Client: The target is the Knr4/Smi1-like domain-containing protein from Bacillales, and the binder is a 63-residue minibinder.

Target sequence: MSEVKKVLENLKNQLDENLTRLDPEGLVGRDGTIIREECIFSPPSNIEEISSLEKELVITIPQDYKDFLLYHDGMTLFKSYLAEFKFFSLNEMRENLLIVQEDCKEFVLELTKNYPIGEFPDIGYIMINNDKVTKESSKGAIYVNHISSEETNESFVSFVENIIDKTGEFFWEDANLPEY
Starting binder sequence: EIANIKRMIYKKIRLLTVEQRVELKNQLREFRRIFRKSGPSSGEDAKEIRQEFILALIEQLLR

This is the structural model for those sequences.
């Protein structure tokens, strides 16, 4: 079982039958109910589609992200009316890379080989630095692009695990945390 | 269409000075902190409401 699958299976075991949890901040919606956070997991992709996209976009998809796509071709974590963390399917990655390249290239870090793998509230992209990946590893390759580019120093799996484990909206903004 | 409010925001962020981008980041951090604690607005899609707010802040900074 891949590391990313272990992380997501552990999450799924903690969700209810509708793949939801209560907002850990205890926020209350206008109808008086505590905000519920939904997780959505898409069906798996296959290796042929992943390899085809790597060739088409001239990018390297690291093994932990590839393992994710072979488990779920996209997912959304903790969706509510407040926030969500979306991890793109292959098709969404293609679409968002074209958007990033066409309209945002000059406003973010150089994107010649970097590519978006997700988005977060409200305008942020989760990005892979293609210069830092190999086929085996995404170590240190995840950064975020919001108002500016910010390094997370995470691999894909560790980024996902931090989203799940941290209560803060943007865990990378607390980069002075004493340990990894 | 491919166009969306997020794309418009990114184009306008490029027009901000470094100091204005820092101010925008600070205002958005405070907004997220307050919004998170105060709960959601109505049953509307709060993401679109927040993106419209971001755009309005950028336009205010550009004046």
């Amino acid at each position: 079982m891949s590391e990313v699958k272990k992380v997501l299976e552990n999450l799924k075991n903690q969700l209810d039958e509708n793949l939801t949890r209560l907002d850990p901040e205890g926020l209350v919606g206008r109808d008086g109910t505590i905000i519920r956070e939904e997780c959505i997991f898409s069906p798996p992709s296959n290796i042929e589609e992943i390899s085809s996209l790597e060739k088409e976009l001239v990018i390297t998809i690291p093994q932990d992200y590839k393992d994710f796509l072979l488990y779920h071709d996209g997912m959304t974590l903790f969706k509510s009316y407040l926030a969500e963390f979306k991890f793109f399917s292959l098709n969404e990655m293609r679409e968002n890379l074209l958007i990033v390249q066409e309209d945002c290239k000059e406003f973010v870090l150089e994107l010649t080989k970097n590519y978006p793998i997700g988005e977060f509230p409200d305008i942020g992209y989760i990005m892979i630095n293609n210069d830092k990946v190999t086929k085996e590893s995404s170590k240190g390759a995840i950064y975020v692009n919001h108002i500016s580019s910010e390094e997370t120093n995470e691999s894909f799996v560790s980024f996902v695990e931090n989203i799940i484990d941290k209560t803060g909206e943007f865990f990378w903004e607390d980069a002075n945390l004493p340990e990894y | 269409e491919i166009a969306n409010i997020k794309r418009m925001i990114y184009k306008k962020i490029r027009l901000l000075t470094v100091e204005q981008r820092v101010e925008l980041k600070n205002q958005l951090r405070e907004f997220r902190r307050i919004f998170r604690k105060s709960g959601p607005s109505s049953g509307e899609d709060a993401k679109e409401i927040r993106q419209e707010f971001i755009l309005a802040l950028i336009e205010q900074l550009l004046r």

Consultant: Nothing here has been tested at the bench: the structures, and every effect on binding, are a model's predictions.

Client: The first variant pairs Arg32 to Phe with Gln51 to Trp. In helix 2, Arg32 lies against the target's Phe170 and forms a salt bridge with its Glu173. In helix 3, the Gln51 side chain hydrogen-bonds to the backbone of the target's Asp122. Verdict on Arg32 to Phe with Gln51 to Trp?

Consultant: Detrimental, by prediction. The model can't place either new side chain with confidence. Phe could in principle suit Phe170, but it has no charge to offer Glu173, which may be part of the loss. The parent sequence stays.

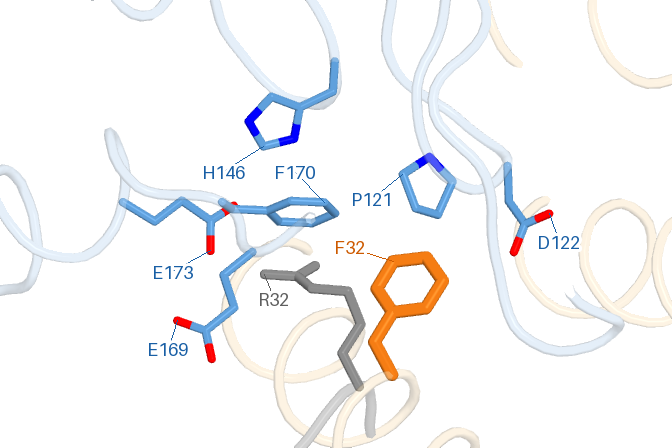
Arg32 to Phe, with the old side chain in gray, the new one in orange and target residues, including Phe170 and Glu173, in blue. Each close-up shows one of several predicted models, with close polar atoms joined by dashes; the text counts only contacts that most of the models share.

Client: Next, Arg32 to Ala with Pro40 to Asn. Arg32 has the contacts just described; Pro40, in the loop before helix 3, packs against the target's Gly29. If we swap in this variant, does the binder hold onto the target any differently?

Consultant: Yes, it is predicted to lose hold. Neither substitution settles into a reliable position. Ala is short and uncharged, so it probably can't replace what Arg32 does, though Asn40 may share the blame. The parent sequence is unchanged.

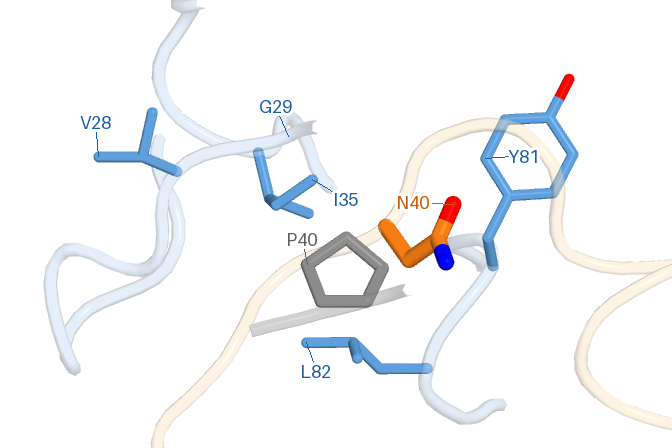
Pro40 to Asn, laid onto the earlier design's pose, near the target's Gly29, Tyr81 and Leu82.

Client: Now Arg14 to Pro with Ser41 to Asp. Arg14, in helix 1, rests on the target's Glu106. Ser41, in the loop, has no lasting contact. Will the target be bound less tightly after these substitutions?

Consultant: No, about equally tightly, according to the model. Pro14 still touches Glu106 and adds the target's Phe107. Asp41 reaches the target's Arg30 and Tyr81, with a salt bridge to Arg30, while the binder's Arg36 gives up its salt bridge with the target's Glu37. One charge pair gained for one lost may explain the balance. With no gain, the parent sequence stays.

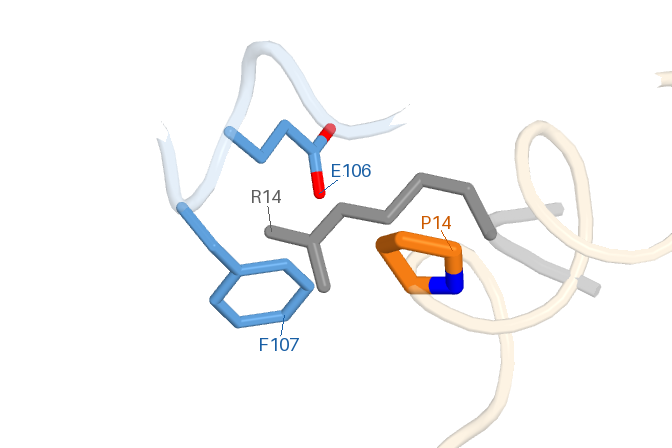
Arg14 to Pro, beside the target's Glu106 and Phe107.

Client: The next variant has Arg21 to Phe and Lys25 to Glu, both in helix 2. Both old residues pack on the target's Ile147, and Lys25 also forms a salt bridge with its Glu150. Could the pair cost the binder some of its grip on the target?

Consultant: Yes, the grip is predicted to loosen. The modelled positions of both side chains are too uncertain to read. Glu25 would bring a negative charge toward the negative Glu150, a plausible contributor, but Phe21 can't be judged separately. The parent sequence is kept.

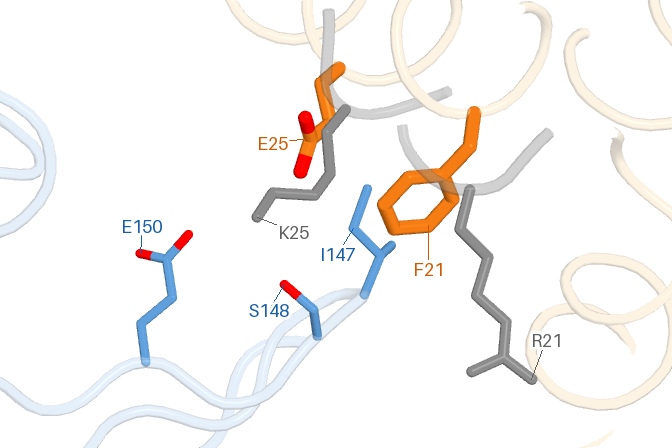
Arg21 to Phe and Lys25 to Glu, near the target's Ile147, Ser148 and Glu150.

Client: Arg32 to Ala returns, this time with Phe35 to Leu. Phe35, also in helix 2, packs on the target's Leu82. Verdict on this combination?

Consultant: Detrimental, the model expects. Again there is no dependable placement for either residue. Ala32 lacks the charge that pairs with Glu173, and Leu35 lacks an aromatic ring; either could matter. The parent sequence remains.

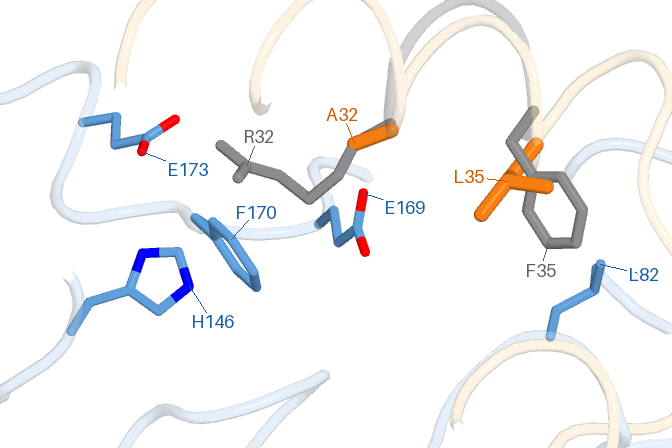
Arg32 to Ala and Phe35 to Leu, laid onto the earlier design's pose, near the target's Leu82, Phe170 and Glu173.

Client: Then Arg32 to Asn with Lys47 to Gln. Lys47, in helix 3, forms a salt bridge with the target's Glu119. If we swap in this variant, does the binder hold onto the target any differently?

Consultant: Yes, it loses hold in the prediction. The new contacts can't be read with confidence. Both replacements are polar but neutral, so neither can keep its salt bridge, which probably hurts. The parent sequence stands.

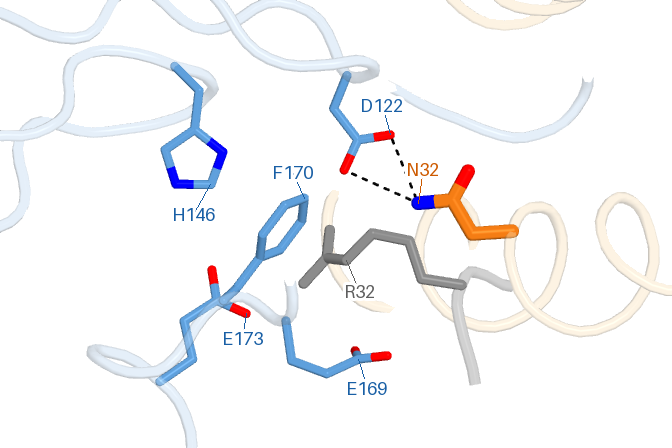
Arg32 to Asn, near the target's Asp122, Phe170 and Glu173.

Client: Now Tyr10 to Arg with Gly39 to Pro. Tyr10, in helix 1, packs on the target's Cys104 and Tyr125, and its side chain hydrogen-bonds to the backbone of Ile123 and Asn145. Gly39, in the loop, only grazes Val28. Will the target be bound less tightly after these substitutions?

Consultant: No, far more tightly, by prediction. Arg10 keeps both backbone hydrogen bonds, adds one to the Asn145 side chain, and packs on Ile123 and Tyr125. Pro39 packs on the target's Val28, Gly29, Ile35 and Leu82, with a backbone-to-backbone hydrogen bond to Arg30. The binder's Lys47 loses its salt bridge with Glu119, evidently an affordable loss here. The added contacts at both sites may explain the gain, but their shares can't be separated. This variant becomes the parent sequence, carrying Arg10 and Pro39 forward.

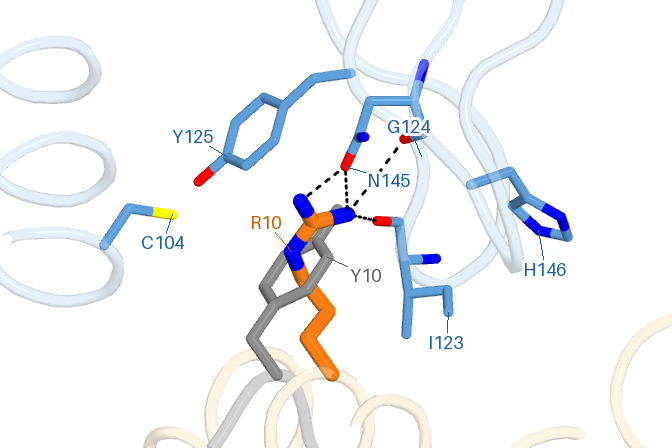
Tyr10 to Arg, among the target's Cys104, Ile123, Tyr125 and Asn145.

Client: On that parent sequence, take Pro40 to Val with Arg50 to Val. Pro40 now packs on the target's Leu82, and its backbone hydrogen-bonds to Tyr81. Arg50, in helix 3, forms a salt bridge with Asp122 and hydrogen-bonds to the backbone of Leu82. Could the pair cost the binder some of its grip on the target?

Consultant: Yes, the grip loosens in the model. Val40 merely brushes the target's Arg30, and Val50 still packs on Asp122 but without a charge to pair with it. New contacts from the binder's Lys11, Lys47 and Gln51 don't make up the difference. Losing the Arg50 salt bridge is a likely factor. The parent sequence stays.

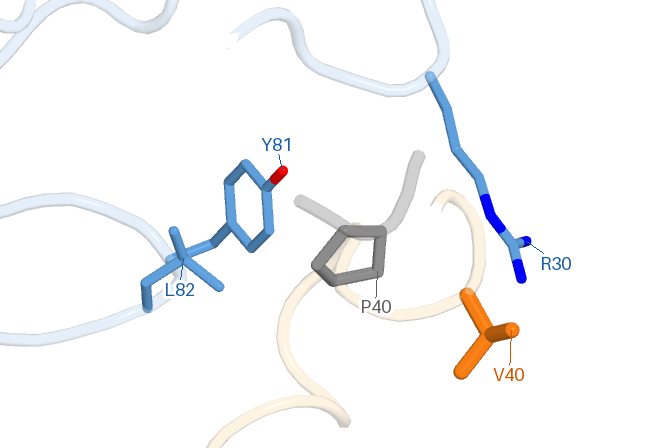
Pro40 to Val, near the target's Arg30, Tyr81 and Leu82.

Client: Next, Arg10 to Glu with Leu24 to Phe. Arg10 has the hydrogen bonds and packing described earlier; Leu24, in helix 2, packs on the target's Ile147. Verdict on this variant?

Consultant: Strongly detrimental, by prediction. Glu10 sits near the target's Asp103, negative beside negative, and keeps only a hydrogen bond to the backbone of Gly124. Phe24 packs on both Ile123 and Ile147, so the charge clash at position 10 is the likelier problem. The parent sequence is retained.

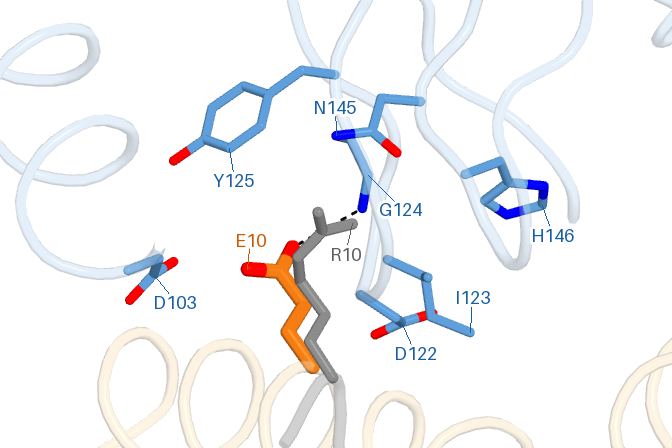
Arg10 to Glu, near the target's Asp103, Ile123, Gly124 and Asn145.

Client: Now Ile9 to Asp with Arg21 to Asn. Ile9, in helix 1, packs on the target's Ile123, and Arg21 on its Ile147. If we swap in this variant, does the binder hold onto the target any differently?

Consultant: Yes, it is predicted to lose much of its hold. The model commits to no position for either side chain. Asp9 would set a charge against greasy Ile123, a probable cause, though Asn21 isn't cleared. The parent sequence stays.

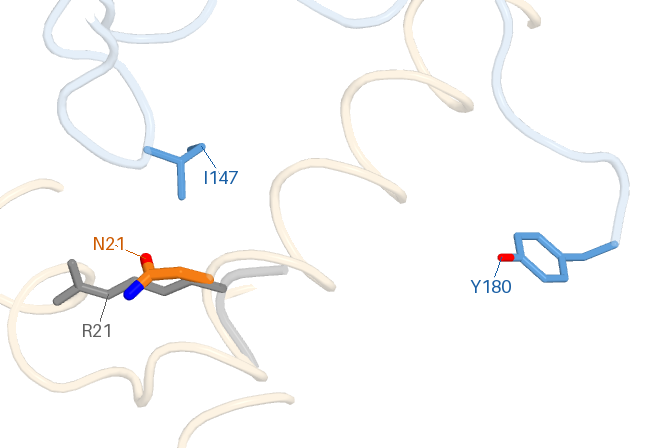
Arg21 to Asn, near the target's Ile147 and Tyr180.

Client: Then Lys25 to Leu with Ser38 to Ile. Lys25 forms its salt bridge with Glu150; Ser38, in the loop, just grazes Arg30. Will the target be bound less tightly after these substitutions?

Consultant: Yes, less tightly, the model predicts. Leu25 packs on Ile147 but can't pair with Glu150, and Ile38 makes only slight contact with Tyr81. Nearby, Pro39 and Pro40 lose backbone hydrogen bonds to the target's Arg30 and Tyr81. The missing charge at position 25 may contribute. The parent sequence is unchanged.

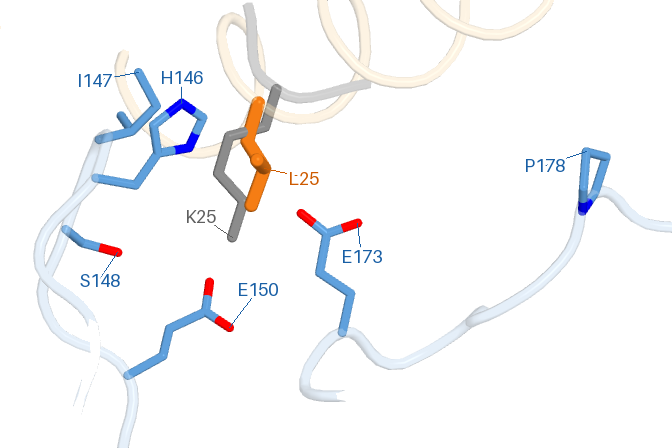
Lys25 to Leu, near the target's Ile147 and Glu150.

Client: Arg50 to Val comes back, now with Ile54 to Leu. Ile54, in helix 3, packs on Asp122, which Arg50 also engages. Could the pair cost the binder some of its grip on the target?

Consultant: Yes, the modelled grip loosens. Val50 packs on Asp122 without a salt bridge, and Leu54 has no steady contact. Arg10 also loses its hydrogen bonds to Asn145. The lost charge pair at position 50 again looks relevant, but Leu54 may add to the damage. The parent sequence remains.

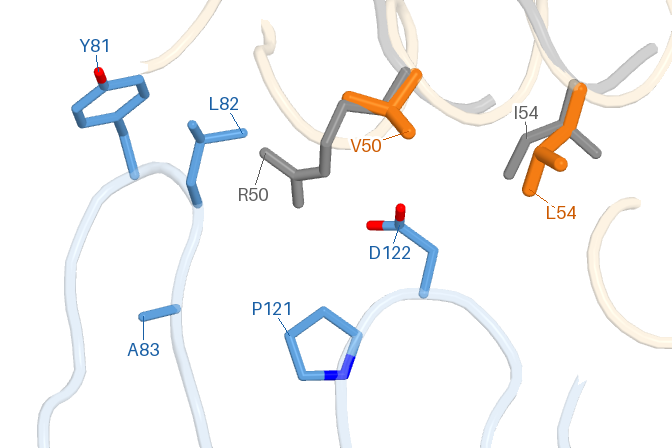
Arg50 to Val and Ile54 to Leu, near the target's Tyr81, Leu82 and Asp122.

Client: Now Arg10 to Pro with Arg36 to Tyr. Arg10 keeps its established role; Arg36, in helix 2, packs on the target's Leu27. Verdict on this pair?

Consultant: Strongly detrimental, by prediction. Pro10 touches only Ile123, while Tyr36 finds Leu82 and Ala83. Proline's side chain can't hydrogen-bond, so losing Arg10's network is the likelier cause, though Tyr36 isn't ruled out. The parent sequence stays.

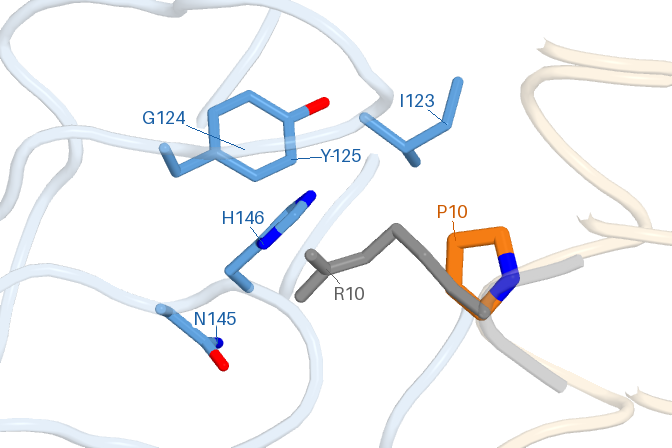
Arg10 to Pro, near the target's Ile123, Tyr125 and Asn145.

Client: Next, Leu24 to Met with Lys37 to Glu, both in helix 2. Leu24 packs on Ile147; Lys37 has no steady contact. If we swap in this variant, does the binder hold onto the target any differently?

Consultant: Yes, it is predicted to hold on better. Met24 still packs on Ile147, and Glu37 barely reaches Tyr81. Around them, Phe35 now packs on Tyr81, and Arg36 packs on Leu82 with a backbone hydrogen bond to Tyr81, while Pro39 gives up Val28, Arg30 and Leu82. The contacts don't show which substitution helps. Met24 and Glu37 are carried into the new parent sequence.

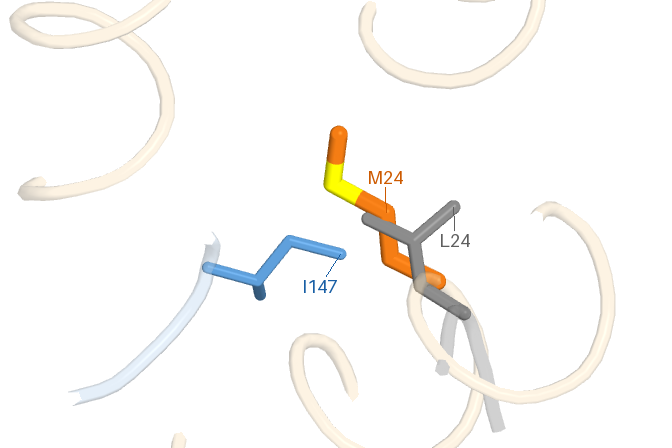
Leu24 to Met, beside the target's Ile147.

Client: On this parent sequence, try Asn26 to Gln with Ser41 to Tyr. Asn26, in helix 2, has no steady contact, and Ser41 only skims Arg30. Will the target be bound less tightly after these substitutions?

Consultant: Yes, less tightly, by prediction. Neither new side chain gains a steady contact. The binder's Pro39 loses Ile35, and its Glu44 loses a salt bridge with Arg30. Bulky Tyr41 may disturb the loop, but that is tentative. The parent sequence stays.

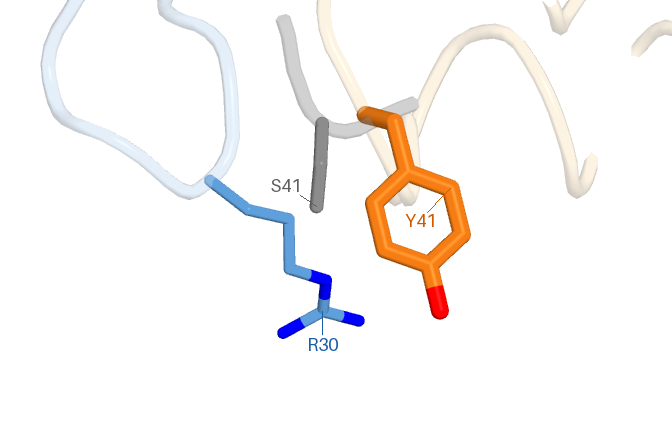
Ser41 to Tyr, near the target's Arg30.

Client: Which sequence is the best overall?

Consultant: The parent sequence with Arg10, Met24, Glu37 and Pro39, predicted to bind far better than the start.

Final binder sequence: EIANIKRMIRKKIRLLTVEQRVEMKNQLREFRRIFRESPPSSGEDAKEIRQEFILALIEQLLR

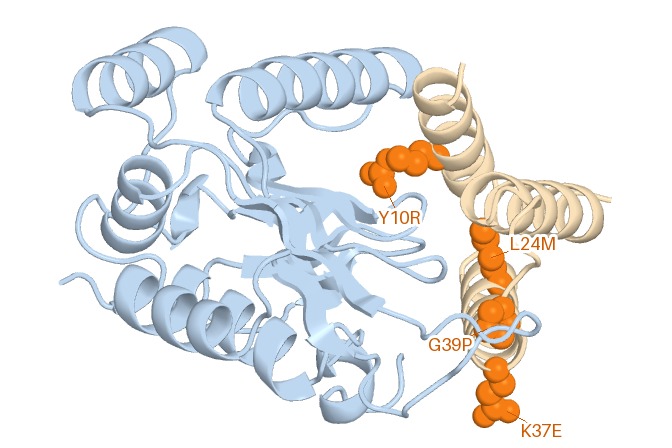
The whole final complex, target in pale blue and binder in pale orange, with side chains that differ from the start as orange spheres.

Client: What does this target want from a binder?

Consultant: The predictions favor a positive, hydrogen-bonding side chain at position 10, facing Ile123, Tyr125 and Asn145; Glu and Pro there both appear in sharply worse pairs. They also favor Arg at 32, near Phe170 and Glu173: Phe, Ala and Asn all accompany losses. Arg50 suits Asp122, and Val falls short in two different pairs. Lys25 can serve both Ile147 and Glu150, where Glu and Leu each accompany a loss.

Greasy side chains suit Ile123 and Ile147: Ile at 9, Met or Leu at 24. In the loop, Pro39 and Pro40 meet the surface around Ile35 and Tyr81, and replacing Pro40 accompanies losses.

Avoid negative charge near Asp103 or Glu150, and avoid trading a paired Arg for a neutral residue. Position 14 looks tolerant. Because every variant combines two substitutions, these lessons are firmest where one position fails with different partners, as at 10, 32 and 50, and looser elsewhere.